# Mutating an antibody against TusB

The target is TusB, a sulfurtransferase complex subunit from Methylococcales.

Target sequence: MGVLHLVSRSPGESLALAQCLERAGASDAVLLLEGGVYAAIKDSVLAPKLAGSMQCVTIHALAPDLRARGIAAEEVIAGVVLIEYEGFVELSILHNPIISWS

Starting antibody Fv, numbered sequentially along each chain: VH: EVKLDETGGGLVQPGRPMKLSCVASGFGFRDYYMNWVRQSPEKGLEWVAQIETDFYDYETYYSDSVKGRFTISRDDSKSSVYLQMNNLRAEDMGIYYCTSEPYHFDYWGQGTLVTVSA VL: DVVMTQTPLSLPVSLGDQASISCRSSQSVVDENGINQLHWYLQKPGQSPKLLIYKASNRFSGVPDRFSGSGSGTDFTLKISRVEAEDLGVYFCSQSVNNTITFGGGTKLEIK

Predicted complex (target, then binder):
Amino acid sequence: MGVLHLVSRSPGESLALAQCLERAGASDAVLLLEGGVYAAIKDSVLAPKLAGSMQCVTIHALAPDLRARGIAAEEVIAGVVLIEYEGFVELSILHNPIISWS
Amino acid sequence: EVKLDETGGGLVQPGRPMKLSCVASGFGFRDYYMNWVRQSPEKGLEWVAQIETDFYDYETYYSDSVKGRFTISRDDSKSSVYLQMNNLRAEDMGIYYCTSEPYHFDYWGQGTLVTVSA
Amino acid sequence: DVVMTQTPLSLPVSLGDQASISCRSSQSVVDENGINQLHWYLQKPGQSPKLLIYKASNRFSGVPDRFSGSGSGTDFTLKISRVEAEDLGVYFCSQSVNNTITFGGGTKLEIK
């Protein structure tokens, strides 16, 4: 059972995602939520690091938070898995521990 | 517990239609791309069709062997995916599985047999 | 379409042997993120296929460490370090680049 990493702040606000990606290992999942969903956009400053991490780590973004910010599907980095709240609940059941990065 | 339960298979004459259904439970169905994959002794495993999630406007993709004859659809409120098969041919015979693929968790049903015979 | 060629078609082994299965694609299976979208499945008799290895080298949850995947681009290998009875069945590779999926013809792992 891998770790679920929650990242709620954008790369412009915080080093949270960069620090998370340095420590996330195989079988871990990352969920971008709230302001953190801005990291999932193709022109994000961390887009290359995020794409490189996908070999071992599944990157998720919460679809309600993307919609609330007007981010369209074509703006999202290929390979980021878009999930609804039910998918978030599913991730929280399948991973242990759950770590928030801020 | 994850379950994918295919139904609707059986015996059909060439040129006739058939509709397959797959009901999912135990996971967040609406977040998953859904596929149909068929298996026959002659051709092994063949991907048939894929339907994407709501966020991607339920976009569909088909193998060349079924384009224009088969239609994949889904109903997220019923956690179901469907395959409408028109103008069935002998080469369409096989076991049809519904599957999901965007996560590490790869789910397959037990399959439903489609037999095409005069 | 991307054609997936597996060798051998049949692989007879004794229990405890090392086994090696090859998968070759007709074109690169590397996606726009630089990730090999090459996956391995095992189908045991009377069952549907089960995922073993994804993205060339990652073991799926619950898969024993005697299974390993390697390769890149067009040439890939699945290795089993010590074959056990539960490993018998048909192994398939697949690719999933560009929203199309193709499978290899399968390799039957069986007792000599």

All structures and binding effects here are predicted by a model, and none is an experimental result.

1. The first variant changes heavy-chain Tyr32 to His, and predicted affinity is essentially unchanged. In CDR-H1, the tyrosine only grazes target Glu90, while histidine forms a hydrogen bond to it. Heavy-chain Phe105 also settles against Glu90, and heavy-chain His104 reaches target Ser27 and His95. These extra contacts bring no clear benefit, so the starting design remains the parent sequence, the best so far and the basis for the next variant.

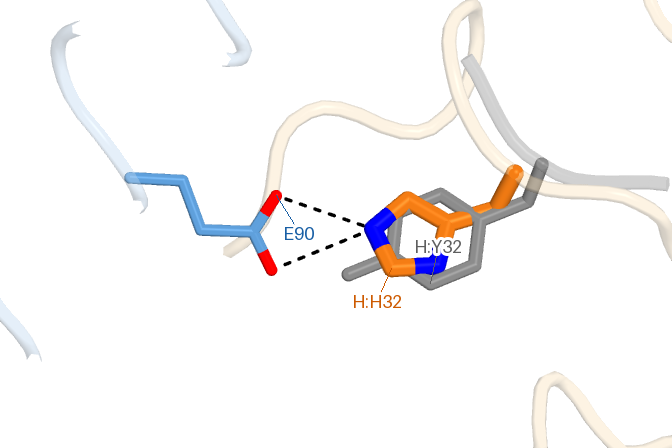
Heavy-chain Tyr32 to His near target Glu90, with the old side chain in gray, the new one in orange and target residues in blue. Dashes in these pictures mark polar contacts in a single prediction; some don't hold up in repeat predictions, and the text doesn't count them.

2. With heavy-chain Tyr32 to Ile and heavy-chain Phe105 to Tyr, computed binding goes down. In the parent sequence, Tyr32 lies at the edge of target Glu90, and Phe105 in CDR-H3 has no lasting contact with the target. The variant cannot be placed reliably, so its contacts offer no explanation. Neither mutation is kept.

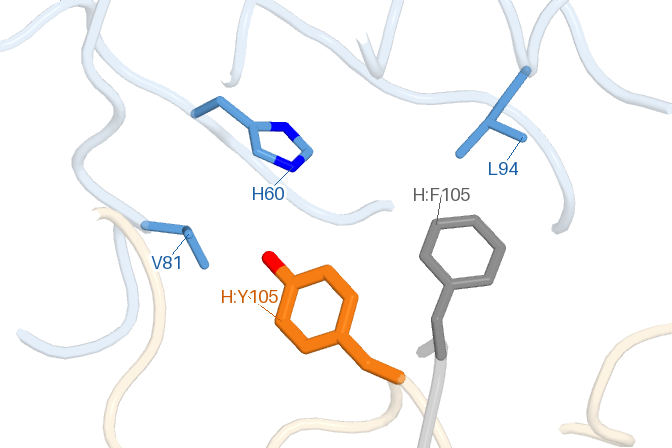
Heavy-chain Phe105 to Tyr, shown with target His60, Val81 and Leu94.

3. Pairing heavy-chain Tyr32 to Leu with heavy-chain Tyr107 to Asp gives a much lower predicted affinity. Both tyrosines brush target Glu90 in the parent sequence, and the variant has no dependable binding geometry. Position 32 has accepted histidine but fared poorly in both pairs that make it aliphatic. It may prefer a polar ring, although neither pair isolates that effect. Both tyrosines stay.

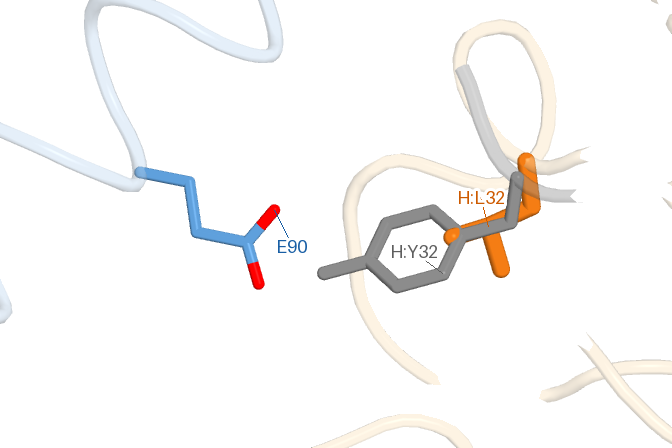
Heavy-chain Tyr32 to Leu beside target Glu90.

4. Next come heavy-chain Asp31 to Ser and heavy-chain Pro102 to Leu, and computed binding goes up. Asp31 in CDR-H1 rests against target Ile83 and Glu84 and hydrogen-bonds to the backbone of Glu84 and Gly87, but this puts its negative charge close to that of Glu84. Serine keeps the Ile83 contact and the Glu84 backbone bond without the charge. Leu102 in CDR-H3 only skims target Val81, as the proline did, while heavy-chain Tyr107 gains a hydrogen bond to target Glu90. Relief of repulsion is a plausible cause, though the two mutations cannot be separated. Both enter the parent sequence.

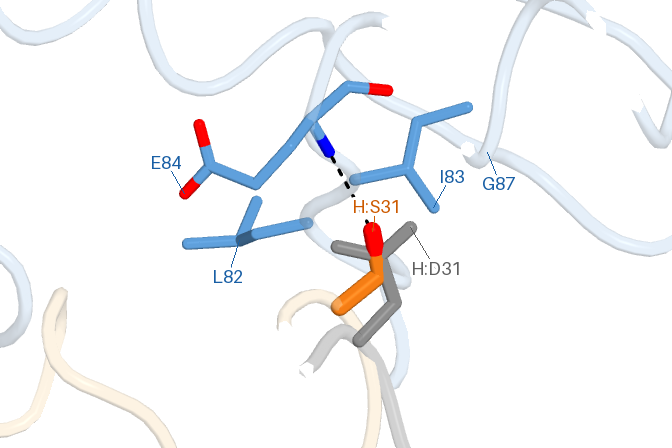
Heavy-chain Asp31 to Ser, with target Leu82, Ile83, Glu84 and Gly87.

5. Heavy-chain Tyr107 to Asp, now on its own, leaves predicted affinity about where it was. The hydrogen bond from this CDR-H3 position to target Glu90 disappears, and aspartate finds no stable partner, while heavy-chain Tyr32 picks up a contact with target Val81. The lost bond seems dispensable. This also points toward Leu32 as the trouble in variant 3, although the parent sequence was different then. Tyr107 is retained.

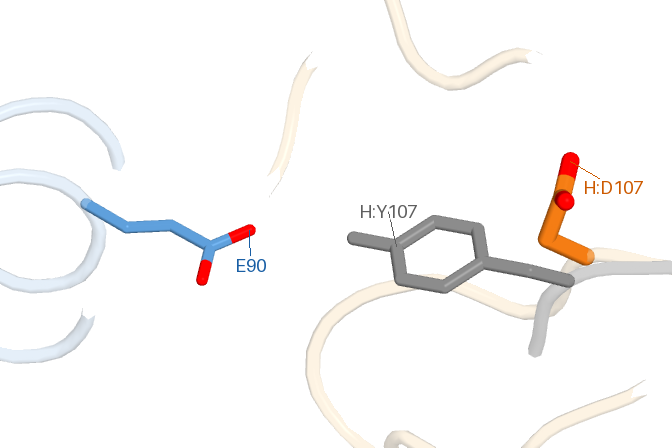
Heavy-chain Tyr107 to Asp near target Glu90.

6. A variant combining heavy-chain His104 to Phe and light-chain Asn33 to Asp is far inferior by the score. In the parent sequence, His104 lies against target Thr58 and hydrogen-bonds to it. Asn33 in CDR-L1 touches target Ala51 and bonds to the backbone of Ala78. Phenylalanine cannot reproduce the histidine's bond, and aspartate lacks asparagine's amide donor. Either change could matter, but the modelled complex is too uncertain to tell, and both are dropped.

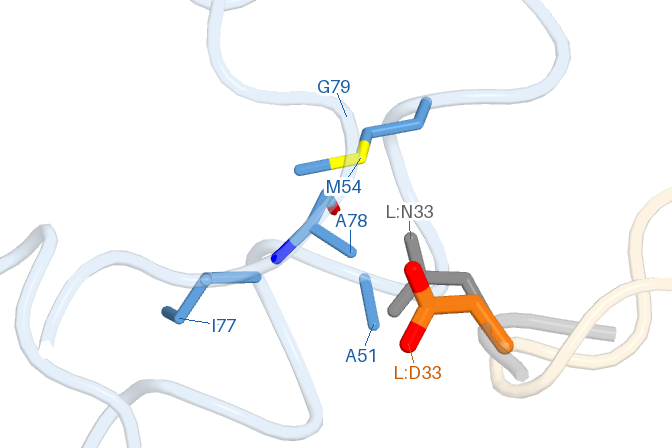
Light-chain Asn33 to Asp, overlaid on the parent sequence's pose, with target Ala51, Met54, Ile77, Ala78 and Gly79.

7. When heavy-chain Phe55 to Leu is joined with light-chain Asn33 to Tyr, computed binding goes down sharply. Phe55 in CDR-H2 sits in a largely nonpolar patch made of target Ala63, Leu66, Arg67, Ala72, Ala73 and Leu82. Leucine is hydrophobic too, but it may fill that space less well than a flat ring, and Tyr33 puts a bulky group where a small amide was. No reliable pose emerges to distinguish these possibilities. The parent sequence stands.

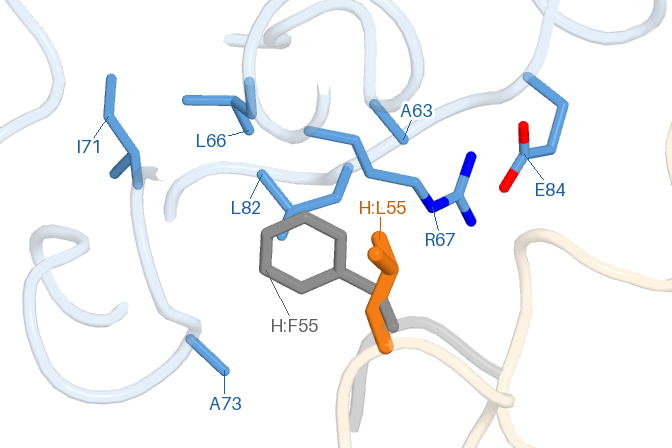
Heavy-chain Phe55 to Leu, overlaid on the parent sequence's pose, among target residues including Ala63, Leu66, Arg67, Ala73 and Leu82.

8. Heavy-chain Tyr107 to Trp together with light-chain Asn33 to Tyr makes predicted affinity much lower. Trp107 loses the bond to target Glu90 and has no consistent contact. Tyr33 keeps the Ala51 contact and the Ala78 backbone bond and adds packing against target Ile77 and Ala78, but its neighbor, light-chain Glu32, loses touch with Ala78. Since position 107 tolerated losing its bond earlier, crowding by Tyr33 is a reasonable suspect, though the tryptophan may contribute. Neither is carried forward.

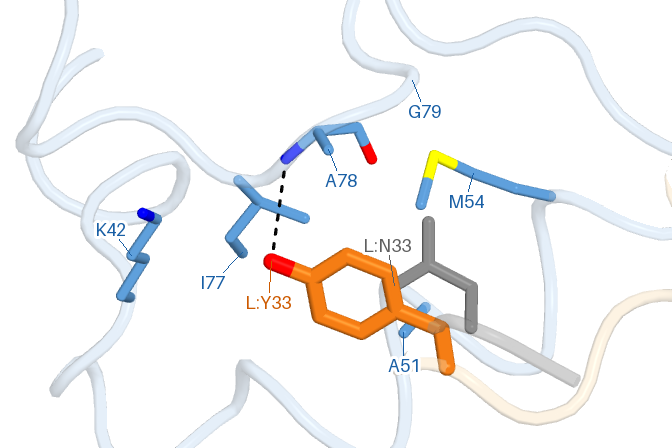
Light-chain Asn33 to Tyr, with target Lys42, Ala51, Met54, Ile77, Ala78 and Gly79.

9. The mutations heavy-chain Asp54 to Glu and heavy-chain Phe105 to Leu leave computed binding level. Asp54 in CDR-H2 forms a salt bridge with target Arg67, which the longer glutamate hardly touches. Leu105 gives up a faint contact with target Glu90, and the heavy-chain Tyr107 bond to Glu90 also goes. In exchange, heavy-chain Phe55 reaches target Val76, Leu102 meets target Ile83, and Tyr103 bonds to target His60. The gains and losses may cancel, and the parent sequence is unchanged.

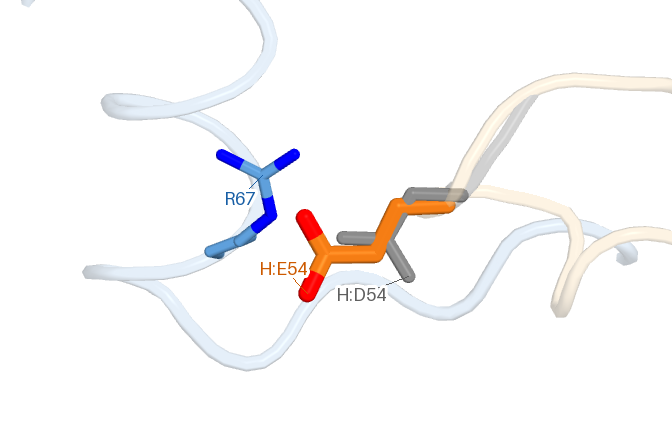
Heavy-chain Asp54 to Glu beside target Arg67.

10. Changing heavy-chain Phe55 to Gln and heavy-chain Tyr56 to Phe yields a variant that is markedly inferior by the score. These adjacent CDR-H2 rings both lean on target Ala73 and Leu82 in the parent sequence. Phe56 retains a ring, whereas Gln55 brings a flexible polar amide to a mostly hydrophobic patch. Glutamine looks the likelier problem, but the variant has no trustworthy pose to support that. Both mutations are discarded.

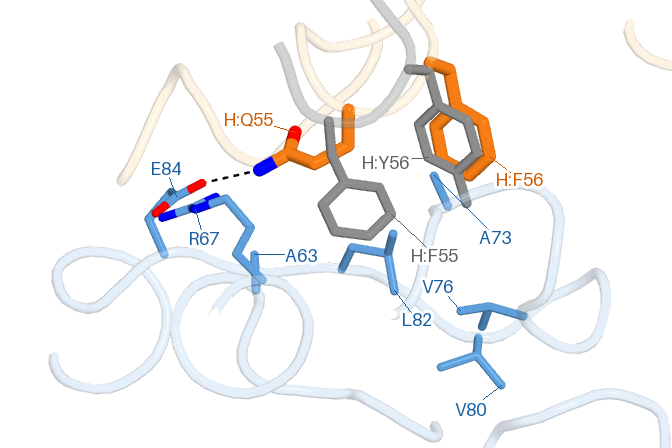
Heavy-chain Phe55 to Gln and Tyr56 to Phe, with target residues including Ala63, Arg67, Ala73 and Leu82.

11. For heavy-chain Phe55 to Trp alone, predicted affinity is lower. Tryptophan still contacts target Ala63, Arg67, Ala73 and Leu82 and adds a hydrogen bond to Glu84, while heavy-chain Tyr32 gains a contact with target Val81. However, the packing that phenylalanine makes against target Leu66 and Ala72 is gone. The larger ring apparently fits the patch less well, and a new polar bond does not compensate. Phe55 stays.

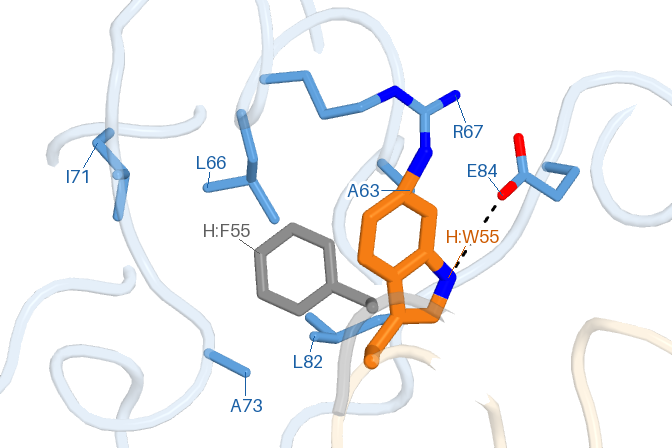
Heavy-chain Phe55 to Trp among target Ala63, Leu66, Arg67, Ile71, Ala73, Leu82 and Glu84.

12. Computed binding goes down with the single mutation light-chain Asn33 to Ser. Serine still touches target Ala51 but loses the hydrogen bond to the Ala78 backbone, probably because it is too short. That bond cannot be the whole story, since Tyr33 kept it in variant 8. The site seems to suit asparagine's combination of modest size and a donor with the right reach, and Asn33 remains.

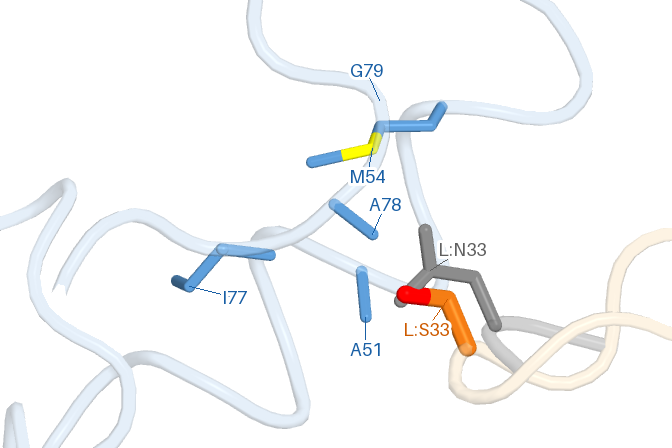
Light-chain Asn33 to Ser, with target Ala51, Met54, Ile77, Ala78 and Gly79.

13. Heavy-chain Tyr56 to Phe by itself produces no clear change in predicted affinity. Either ring rests against target Ala73 and Leu82, so the hydroxyl appears to add little. This implicates Gln55 as the main cause of the large drop in variant 10. The parent sequence keeps Tyr56.

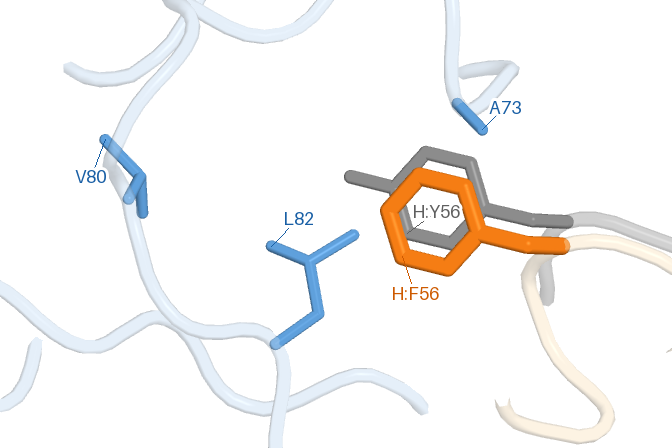
Heavy-chain Tyr56 to Phe against target Ala73, Val80 and Leu82.

14. With heavy-chain Ser31 to Thr and heavy-chain Phe55 to Tyr, computed binding goes down steeply. Threonine adds a methyl group where serine touches target Ile83 and bonds to the Glu84 backbone. Tyrosine adds a hydroxyl to the ring lying among target Leu66, Ala72 and their neighbors. That hydroxyl may be hard to accommodate, in keeping with the other replacements of Phe55, but the binding geometry is unresolved and threonine could share the blame. Neither is adopted.

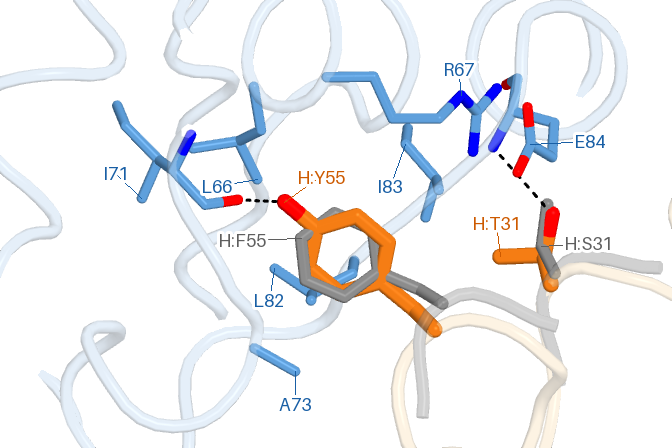
Heavy-chain Phe55 to Tyr and Ser31 to Thr, with target residues including Leu66, Arg67, Leu82, Ile83 and Glu84.

15. The variant carrying heavy-chain Gly28 to Ala is superior by the score. Glycine in CDR-H1 offers only a backbone hydrogen bond to target Glu90. Alanine preserves it and lays a methyl group against Glu86 and Glu90 on the target helix. This added packing probably explains the gain, perhaps helped by a less flexible loop. Heavy-chain Tyr107 loses its bond to Glu90, which again seems dispensable. Ala28 joins the parent sequence.

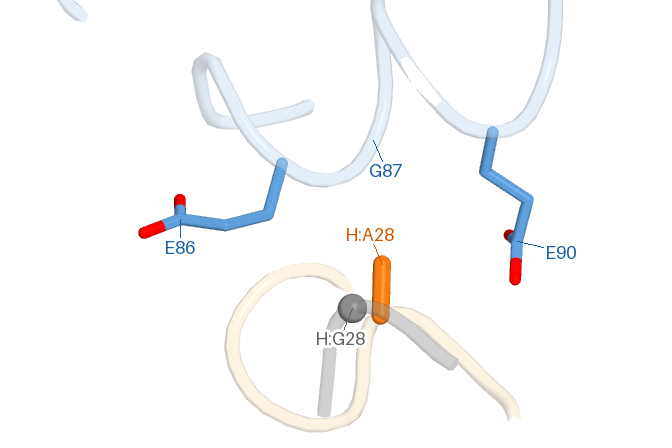
Heavy-chain Gly28 to Ala beside target Glu86, Gly87 and Glu90.

16. Combining heavy-chain Glu52 to Lys with light-chain Ile35 to Thr gives a higher predicted affinity. Position 52 in CDR-H2 has no persistent target contact with either charge. Thr35 in CDR-L1 touches target Gln55 as isoleucine did, and the adjacent light-chain Asn36 now bonds to Gln55 through both backbone and side chain. Heavy-chain Tyr103 also gains a bond to target His60, while heavy-chain Tyr32 loses contact with target Ile83. The smaller threonine may let its loop settle closer, though a longer-range effect of the charge reversal is also possible. Both mutations are carried forward.

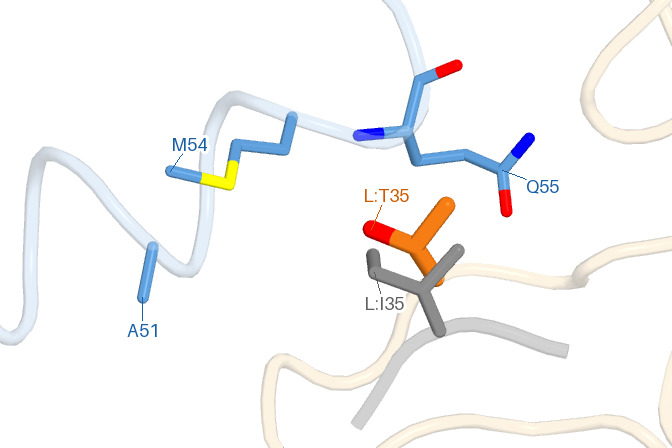
Light-chain Ile35 to Thr, with target Ala51, Met54 and Gln55.

17. Applying heavy-chain Ser31 to Asp and light-chain Thr35 to Ile, both starting residues, makes predicted affinity lower. Asp31 regains its packing on target Glu84 and its bond to the Gly87 backbone, and Ile35 adds a contact with target Met54. Yet light-chain Asn36 loses its bonds to target Gln55, and heavy-chain Tyr32 no longer rests on target Glu90. The result fits the earlier readings of both positions without showing which matters more. Ser31 and Thr35 stay.

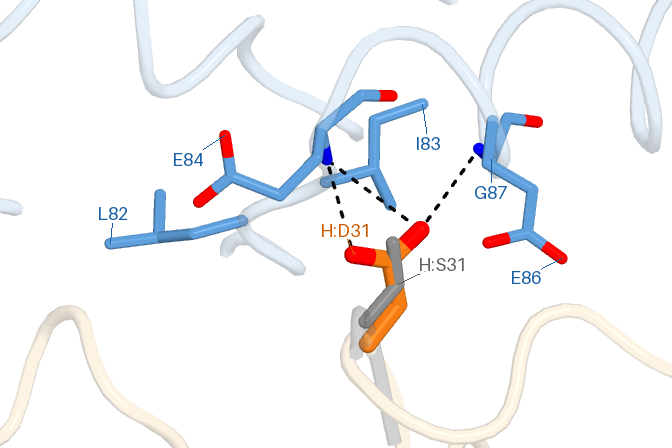
Heavy-chain Ser31 to Asp, with target Leu82, Ile83, Glu84, Glu86 and Gly87.

The best design overall is variant 16. It carries heavy-chain Gly28 to Ala, Asp31 to Ser, Glu52 to Lys and Pro102 to Leu, plus light-chain Ile35 to Thr. Its predicted affinity is much higher than that of the starting design, and its interface is modelled with confidence.

Final sequence: VH: EVKLDETGGGLVQPGRPMKLSCVASGFAFRSYYMNWVRQSPEKGLEWVAQIKTDFYDYETYYSDSVKGRFTISRDDSKSSVYLQMNNLRAEDMGIYYCTSELYHFDYWGQGTLVTVSA VL: DVVMTQTPLSLPVSLGDQASISCRSSQSVVDENGTNQLHWYLQKPGQSPKLLIYKASNRFSGVPDRFSGSGSGTDFTLKISRVEAEDLGVYFCSQSVNNTITFGGGTKLEIK

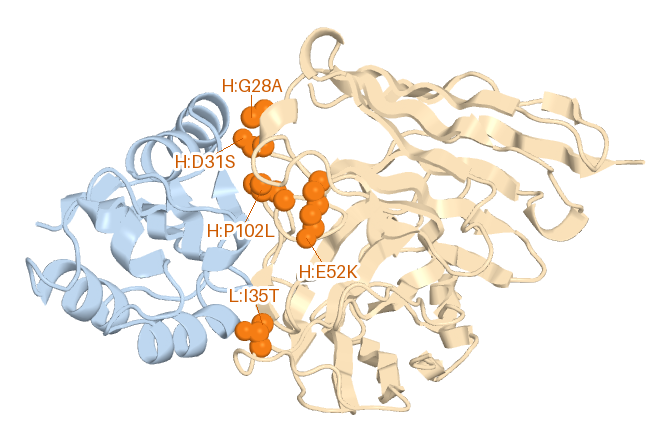
The whole final complex, with the target in pale blue, the antibody in pale orange and side chains that differ from the start as orange spheres.

On the target's nonpolar patch around Leu66, Ala72, Ala73 and Leu82, the predictions favor phenylalanine at heavy-chain 55, backed by tyrosine or phenylalanine at 56. Beside them, heavy-chain Asp54 pairs with target Arg67. Along the acidic stretch of target Glu84, Glu86 and Glu90, they favor small, uncharged residues, with alanine at heavy-chain 28 and serine at 31, plus a polar ring at 32. Heavy-chain Leu102 and Tyr103 cover the strand residues Val81, Thr58 and His60 of the target.

For the light chain, the predictions favor compact polar side chains and well-placed hydrogen bonds. Asn33 holds the backbone of target Ala78, while Thr35, Asn36, Lys55 and Asn58 gather around target Met54 and Gln55.

The clearest things to avoid are replacing heavy-chain Phe55 and shortening light-chain Asn33. Paired mutations also argue, less firmly, against bulk or charge at light-chain 33, isoleucine at light-chain 35, an acid at heavy-chain 31 and an aliphatic residue at heavy-chain 32. In these predictions, extra contacts are no guarantee of a gain, especially when they come at the expense of a neighbor's fit.